Mutating a nanobody against a Nocardioides DUF5655 protein

A tryptophan on a beta strand offers its broad aromatic ring to a nanobody at this site on the target, a DUF5655 domain-containing protein from unclassified Nocardioides. All structures here are predicted, and every outcome is computed from them rather than measured.

Target sequence: MSGAPAAPRTAEELFRADPAGLAAYRIVHEALVGWGGCEERVGRSQLGFRRARGFAWLWNPRQYLRHATADVVLTFALDHEVASPRIKQAVRTSPLHVVHHVELADPAVDLDPELLGWLHEAYDRA

Starting nanobody: QVQLVESGGGLVQAGGSLRLSCAASGIAVGAYIMAWYRQDPGKQRALVARIELYGGTSYDDSVKGRFTISRDNAKNTVHLQMNSLKPEDTAVYYCNAFDIFAFTNYWGQGTQVTVSS

Backbone model:
Amino acid sequence: MSGAPAAPRTAEELFRADPAGLAAYRIVHEALVGWGGCEERVGRSQLGFRRARGFAWLWNPRQYLRHATADVVLTFALDHEVASPRIKQAVRTSPLHVVHHVELADPAVDLDPELLGWLHEAYDRA
Amino acid sequence: QVQLVESGGGLVQAGGSLRLSCAASGIAVGAYIMAWYRQDPGKQRALVARIELYGGTSYDDSVKGRFTISRDNAKNTVHLQMNSLKPEDTAVYYCNAFDIFAFTNYWGQGTQVTVSS
């Protein structure tokens, strides 16, 4: 008999106890559907968005980072580094692959045209 | 293809110091939660020190103030500076990389640290 809960099967199950994550998911999902849709990869503690390859993720840093300052992060991959104070961290993992982390303090406010524009670029390149 | 290679272990007298190194290939250490674990005979691996995506560090209480984890993204290495070593620090030490997006752990082969009195 397992003492571990079953892995979430949907984004709503994943974010059931995470209002910020759920709010971010709904906004991002609506945008992605509007751009043509993509595959959602539901993990135990993060949600990945994928076309030919993964291009963006929503995750709760408090589950992984002891010094987290936000309840949800949007991560997206571009072929270049975005120079913006909104970028918490950018990590170049290959010559044409830079992973960017943006903390979402208030998803309804923070997922604005600028941030969604970066996500759209990541979507198009995937 | 991901490979973590530890070095810097060995025999040292109590009160001494060692610096463990973990050279990574196939991943960029800055994109992962990196950690050092230790394993005593017959026990599960235990977290010793951890460095997060944004550089935040945390330590087991028994090593706070004596051990320091650091990361060098340019050289793609992670280090554990071990000062004021005690016989109870004797263990095999492992480098670990955790990919929060793939939910995957990568492990090195381990390096023995032996602290004699």

Numbering runs sequentially along each chain, without an antibody scheme. The tryptophan is target Trp59, and the binder meets it and its neighbors with three loops: CDR1 around position 30, CDR2 in the 50s and CDR3 around 100. Each trial mutates the best design so far and is compared with it.

Trial 1 combines G30E, L53F and Y54L. Binder Gly30 grazes target Gln89 and Val91, Leu53 rests on target Trp59, and Tyr54 lies against target Leu65, Lys88, Gln89 and His101. The variant is a far poorer predicted binder. It has no reliable placement on the target, perhaps because moving the ring from position 54 to 53 spoils the fit of CDR2.

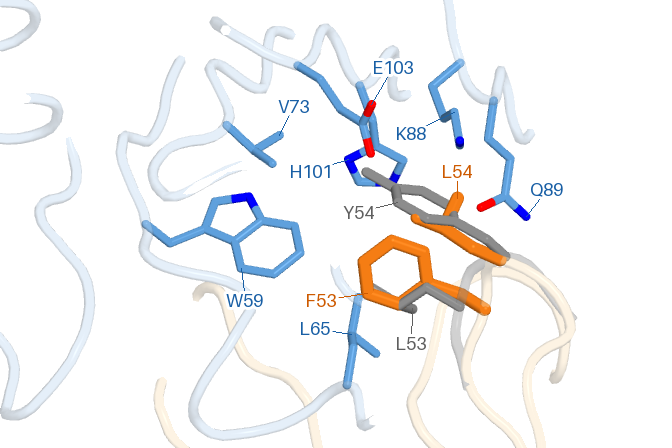
Y54L and L53F near target Trp59, Gln89 and His101, with old side chains gray, new ones orange and target residues blue. Throughout, dashed lines are the polar contacts of just the one model drawn; the text counts only contacts that most of the models share.

Trial 2 pairs L53F, at the contact with target Trp59, with I100Y and F101P. Binder Ile100 touches target Trp59 and Tyr64, Phe101 touches target Trp57, Trp59, Thr75 and His101, and both backbones hydrogen-bond to target Gln46. The predicted effect is strongly negative, and the pose is uncertain. Proline lacks both an aromatic ring and a backbone NH, which may contribute.

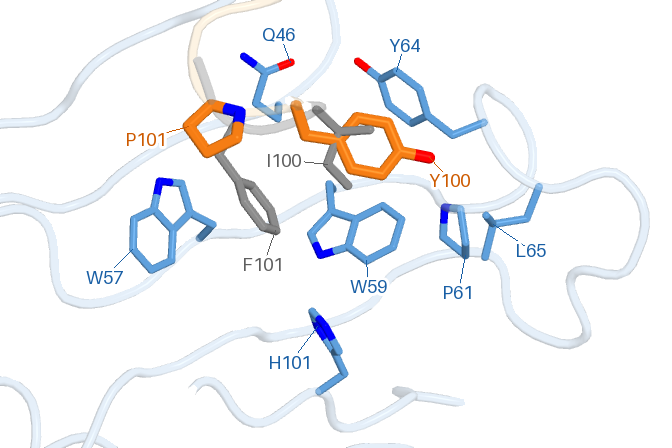
F101P and I100Y overlaid on the earlier pose, near target Gln46, Trp57 and Trp59.

Trial 3 makes G30S, I100D and F103L, changing binder residues that lie by target Val91, Trp59 and Arg44, respectively. This design is expected to be a much weaker binder. No clear binding mode emerges, but putting aspartate against aromatic rings plausibly strips water from a charge without compensation.

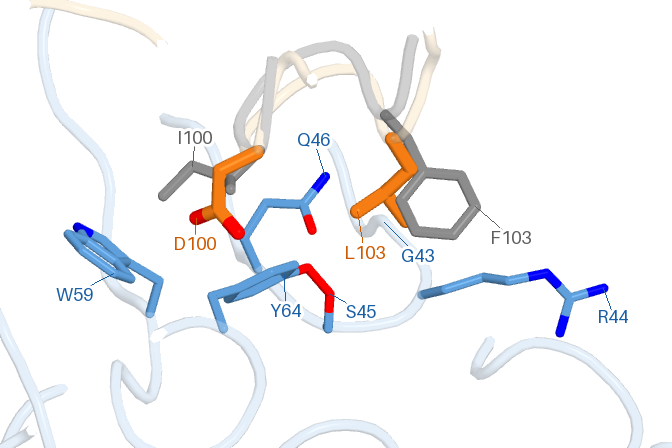
I100D and F103L overlaid on the earlier pose, near target Arg44, Trp59 and Tyr64.

Trial 4 introduces E52D, Y54F and F98W. Binder Glu52 touches target Leu65 and Arg66 and hydrogen-bonds to the latter's backbone. Tyr54 sits by target Lys88 and Gln89, while Phe98 only brushes target Tyr64. The result is a better predicted binder, and all three mutations carry forward.

Binder Asp52 keeps the hydrogen bond, Phe54 adds target Trp59, and Trp98 settles against target Tyr64. The backbone of binder Thr57 now bonds to target Arg66, and binder Phe103 shifts from target Arg44 to Gly43 and Gln46. A shorter acid and a ring without its hydroxyl may seat CDR2 more snugly, though the credit cannot be divided.

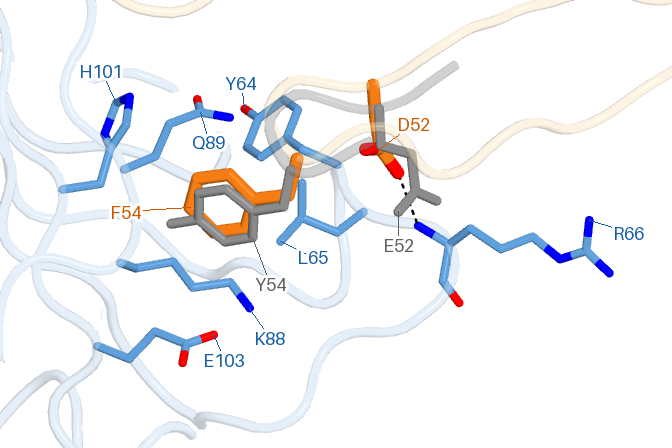
Y54F and E52D near target Leu65, Arg66 and Gln89.

Trial 5 tests I33D alone, where binder Ile33 leans on target Tyr64. It is predicted to destabilize the complex severely, leaving no dependable pose. A single mutation is easier to interpret: the tyrosine ring probably needs a nonpolar partner here.

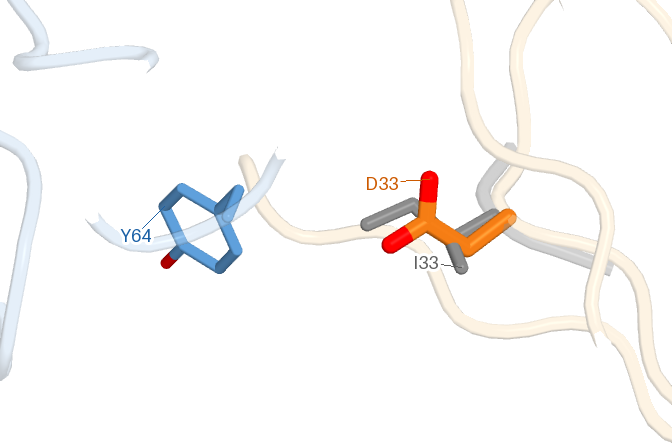
I33D beside target Tyr64.

Trial 6 brings together D52Q, L53I and G56P. Binder Asp52 bonds to the backbone of target Arg66, which Gly56 skims, and Leu53 touches target Trp59 while its backbone bonds to target Gln89. A weaker binder is expected. Gln52 and Pro56 contact target Leu65 and Ile53 stays on Trp59, but both hydrogen bonds vanish, as does that of binder Thr57. Binder Lys64 also nears the like-charged target Arg66. These costs seem to outweigh new CDR3 contacts with target Gln46 and Trp57.

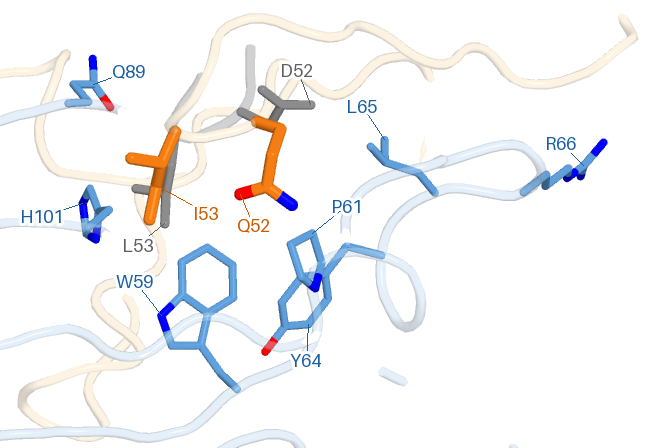
L53I and D52Q near target Trp59, Leu65 and Arg66.

Trial 7 applies I33V, F54Y and T57W. Binder Ile33 meets target Tyr64, Phe54 reaches target Trp59 and His101, and Thr57 bonds through its backbone to target Arg66. The set is predicted to be very damaging. Positions 33 and 57 keep their contacts, but Tyr54 loses both target rings, and binder Ala28 leaves target Thr93, although contacts form elsewhere. The restored hydroxyl may displace the ring, yet the starting design accommodates it, so the other mutations may share the blame.

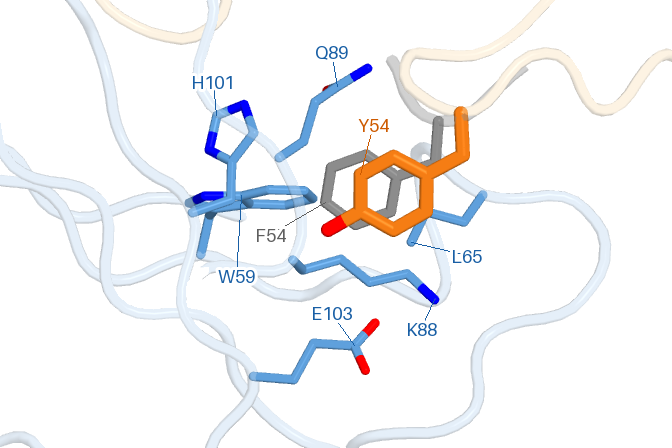
F54Y near target Trp59, Lys88 and His101.

Trial 8 uses A28R, I33D and L53W, at the binder's contacts with target Thr93, Tyr64 and Trp59, respectively. Predicted binding is far poorer, with no trustworthy pose. Since I33D is damaging by itself, this says little about its companions.

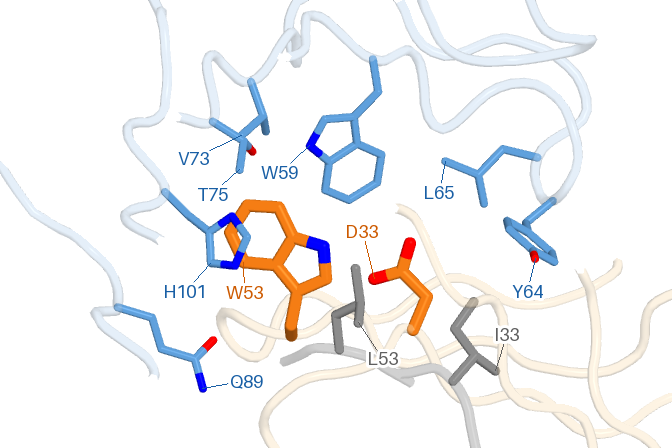
L53W and I33D near target Trp59 and Tyr64.

Trial 9 enlarges three small residues through G30E, A31I and G56R. Binder Gly30 and Ala31 lightly touch the target strand around Val91, and Gly56 skims target Arg66. The predicted effect is sharply negative. The placement is unresolved, so crowding, or repulsion between the new arginine and Arg66, is only a possibility.

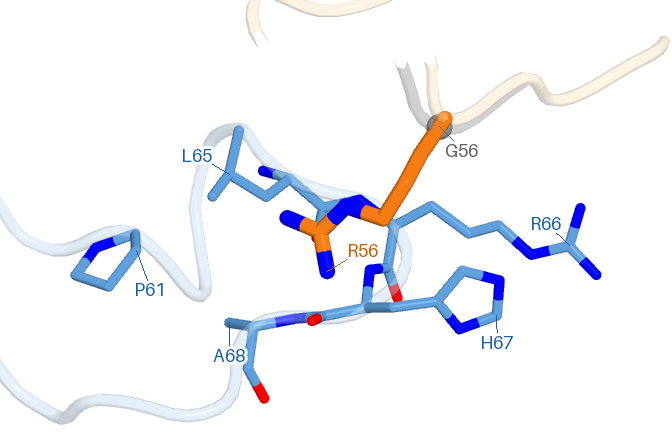
G56R overlaid on the earlier pose, near target Leu65, Arg66 and His67.

Trial 10 makes just A31T, where binder Ala31 grazes target Val91 and Thr93. The variant is expected to be a much weaker binder. Thr31 actually packs against both, and against target Val99, so the contacts do not explain the result. Touching more of the target does not guarantee a better prediction.

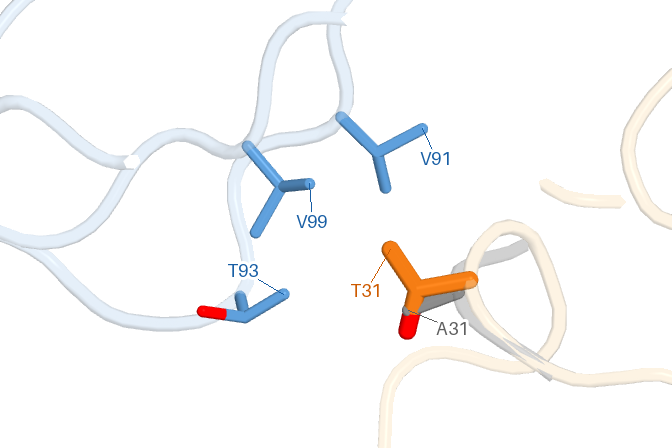
A31T near target Val91, Thr93 and Val99.

Trial 11 changes CDR3 with W98F, I100M and N105D. Binder Trp98 rests on target Tyr64, Ile100 spans target Trp59 and Tyr64, and Asn105 has no consistent partner. Together they are predicted to stabilize the complex, giving a new best design so far. Met100 keeps the packing and the backbone bond to target Gln46, Phe98 loosens from Tyr64, and Asp105 finds no lasting contact. Flexible methionine might fit the rings better, but the contacts show no clear cause.

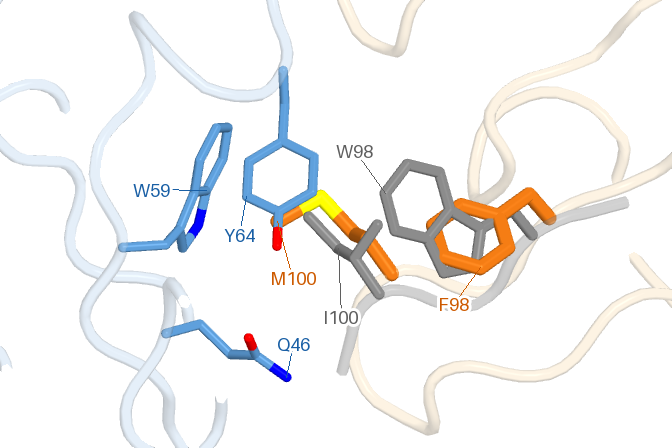
I100M and W98F near target Gln46, Trp59 and Tyr64.

Trial 12 removes a side chain with F103G. By this stage, binder Phe103 has no persistent contact with the target. The mutation is predicted to be advantageous and is kept. Gly103 has none either, and the backbone bond from binder Met100 to target Gln46 disappears. The contacts leave the gain unexplained, though glycine might let CDR3 relax.

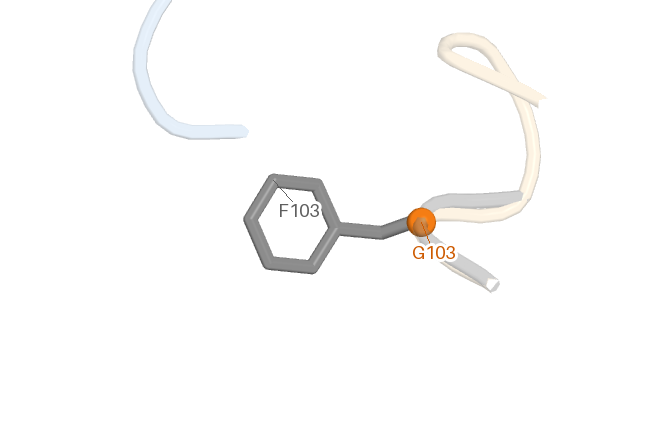
F103G, with no target residue close enough to draw.

Trial 13 combines R50K, F54H and F101L. Binder Arg50 hydrogen-bonds to the backbone of target Tyr64, and both phenylalanines touch target Trp59 and His101. This is a far poorer predicted binder, without a settled pose. Lysine has less reach, histidine is more polar and leucine lacks a flat face, so any of them could be responsible.

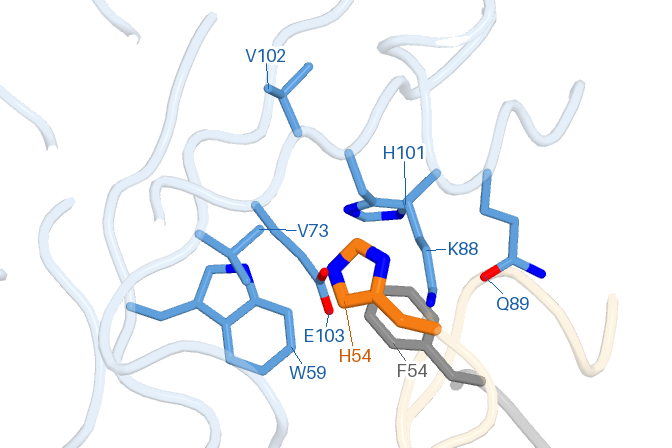
F54H near target Trp59, Gln89 and His101.

Trial 14 isolates binder position 54 with F54D, replacing the ring that lies among target Trp59, Leu65, Lys88, Gln89 and His101. The mutation is predicted to be highly damaging, and no convincing complex results. Although Lys88 might seem to invite an acid, the site apparently values broad nonpolar packing more.

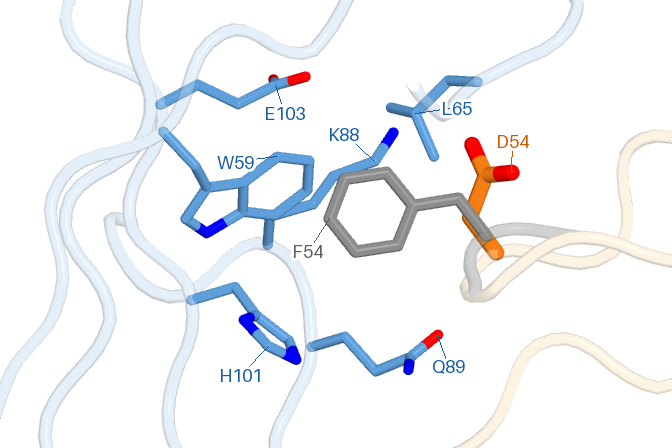
F54D overlaid on the earlier pose, near target Trp59, Lys88 and Glu103.

Trial 15 makes I33L, D52T and F54W. Binder Ile33 contacts target Tyr64, Asp52 holds the backbone of target Arg66, and Phe54 adjoins target Trp59. Much weaker binding is expected, and the new contacts cannot be read reliably. Tryptophan may be too bulky, or threonine may miss the hydrogen bond.

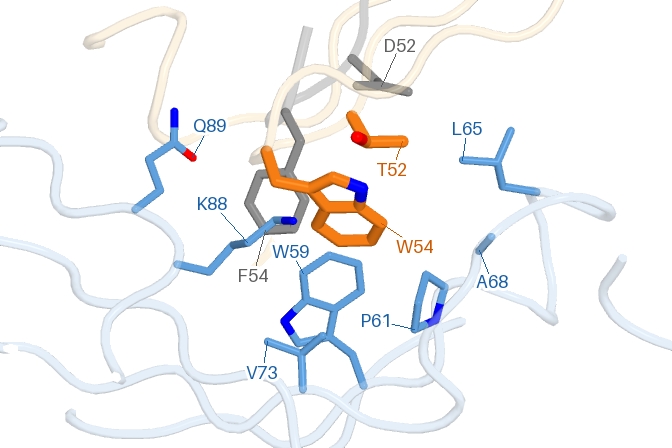
F54W and D52T near target Trp59, Leu65 and Lys88.

Trial 16 introduces A28L, I33F and R50D. Binder Ala28 touches target Thr93, while Ile33 and Arg50 engage target Tyr64 by packing and a hydrogen bond, respectively. These mutations are predicted to destabilize the complex greatly. The pose is doubtful, but a short aspartate is unlikely to replace arginine as a donor to the target backbone.

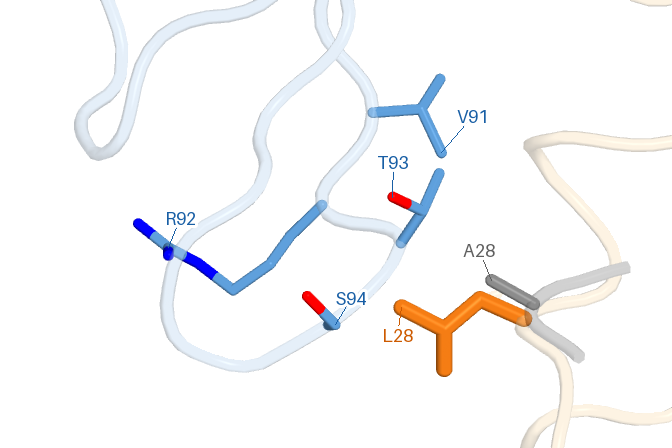
A28L near target Val91, Arg92 and Thr93.

Trial 17 joins R50V, D52Y and F101W. Binder Arg50 and Asp52 bond to the target backbone at Tyr64 and Arg66, and Phe101 nestles by target Trp57 and Trp59. The predicted effect is strongly negative, with no credible placement. Losing the polar anchors and overfilling the space around position 101 are both plausible causes.

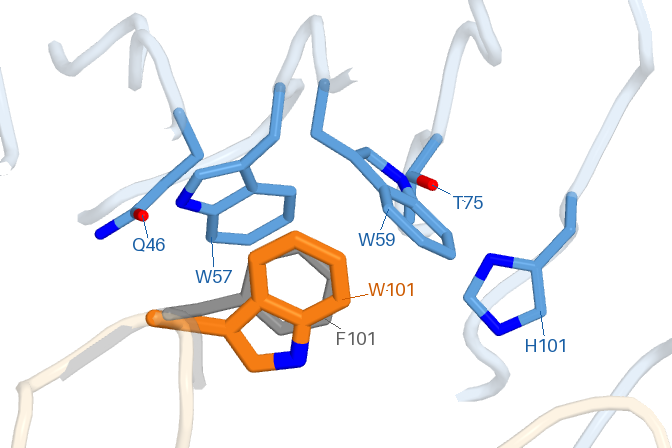
F101W near target Trp57, Trp59 and Thr75.

Trial 18 adds a hydroxyl with F101Y, where binder Phe101 touches target Trp57, Trp59, Thr75 and His101. The variant is a much poorer predicted binder. Tyr101 retains only Trp57, even as binder Ser58, Phe98 and Met100 gain contacts with target Arg66, Tyr64 and Gln46, respectively. The pocket probably lacks room or a polar partner for the hydroxyl.

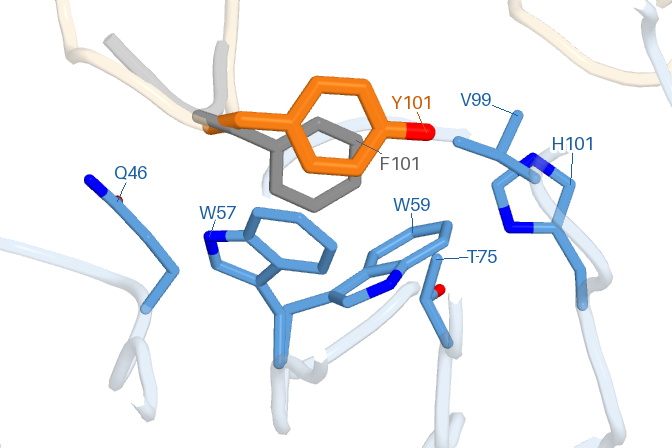
F101Y near target Trp57, Trp59, Thr75 and His101.

The best design overall comes from trial 12 and carries E52D, Y54F, I100M, F103G and N105D, with position 98 back to phenylalanine. It is expected to be a far stronger binder than the start, and its interface is predicted with confidence.

Final nanobody: QVQLVESGGGLVQAGGSLRLSCAASGIAVGAYIMAWYRQDPGKQRALVARIDLFGGTSYDDSVKGRFTISRDNAKNTVHLQMNSLKPEDTAVYYCNAFDMFAGTDYWGQGTQVTVSS

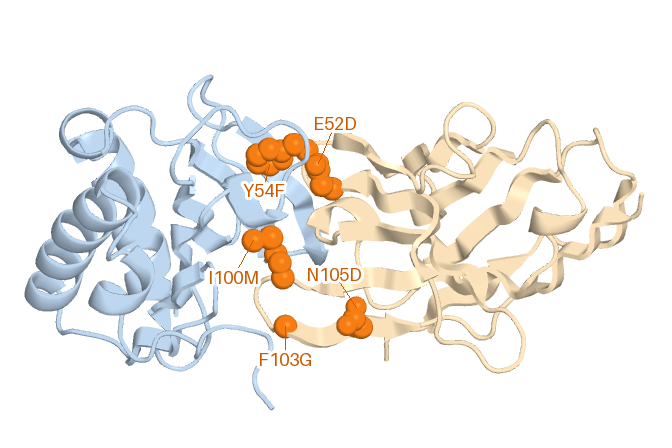
The final complex, with the target pale blue, the binder pale orange and side chains that differ from the start as orange spheres.

For this target, the predictions favor nonpolar packing around its Trp59: phenylalanine at binder positions 54 and 101, leucine at 53, and a hydrophobic chain such as methionine at 100. Binder Ile33 gives target Tyr64 a nonpolar partner. Hydrogen bonds frame this core, running from binder Arg50 and Asp52 to the target backbone at Tyr64 and Arg66, and from the binder backbone at 53 to target Gln89. At the margins, the predictions prefer alanine to threonine at binder position 31 and glycine to phenylalanine at 103.

The clearest things to avoid in the binder are aspartate at 33 or 54 and a ring hydroxyl at 101. Enlarging the small residues at 28, 30 and 56, or replacing the anchors at 50 and 52, also looks unfavorable, though that evidence comes only from combined mutations.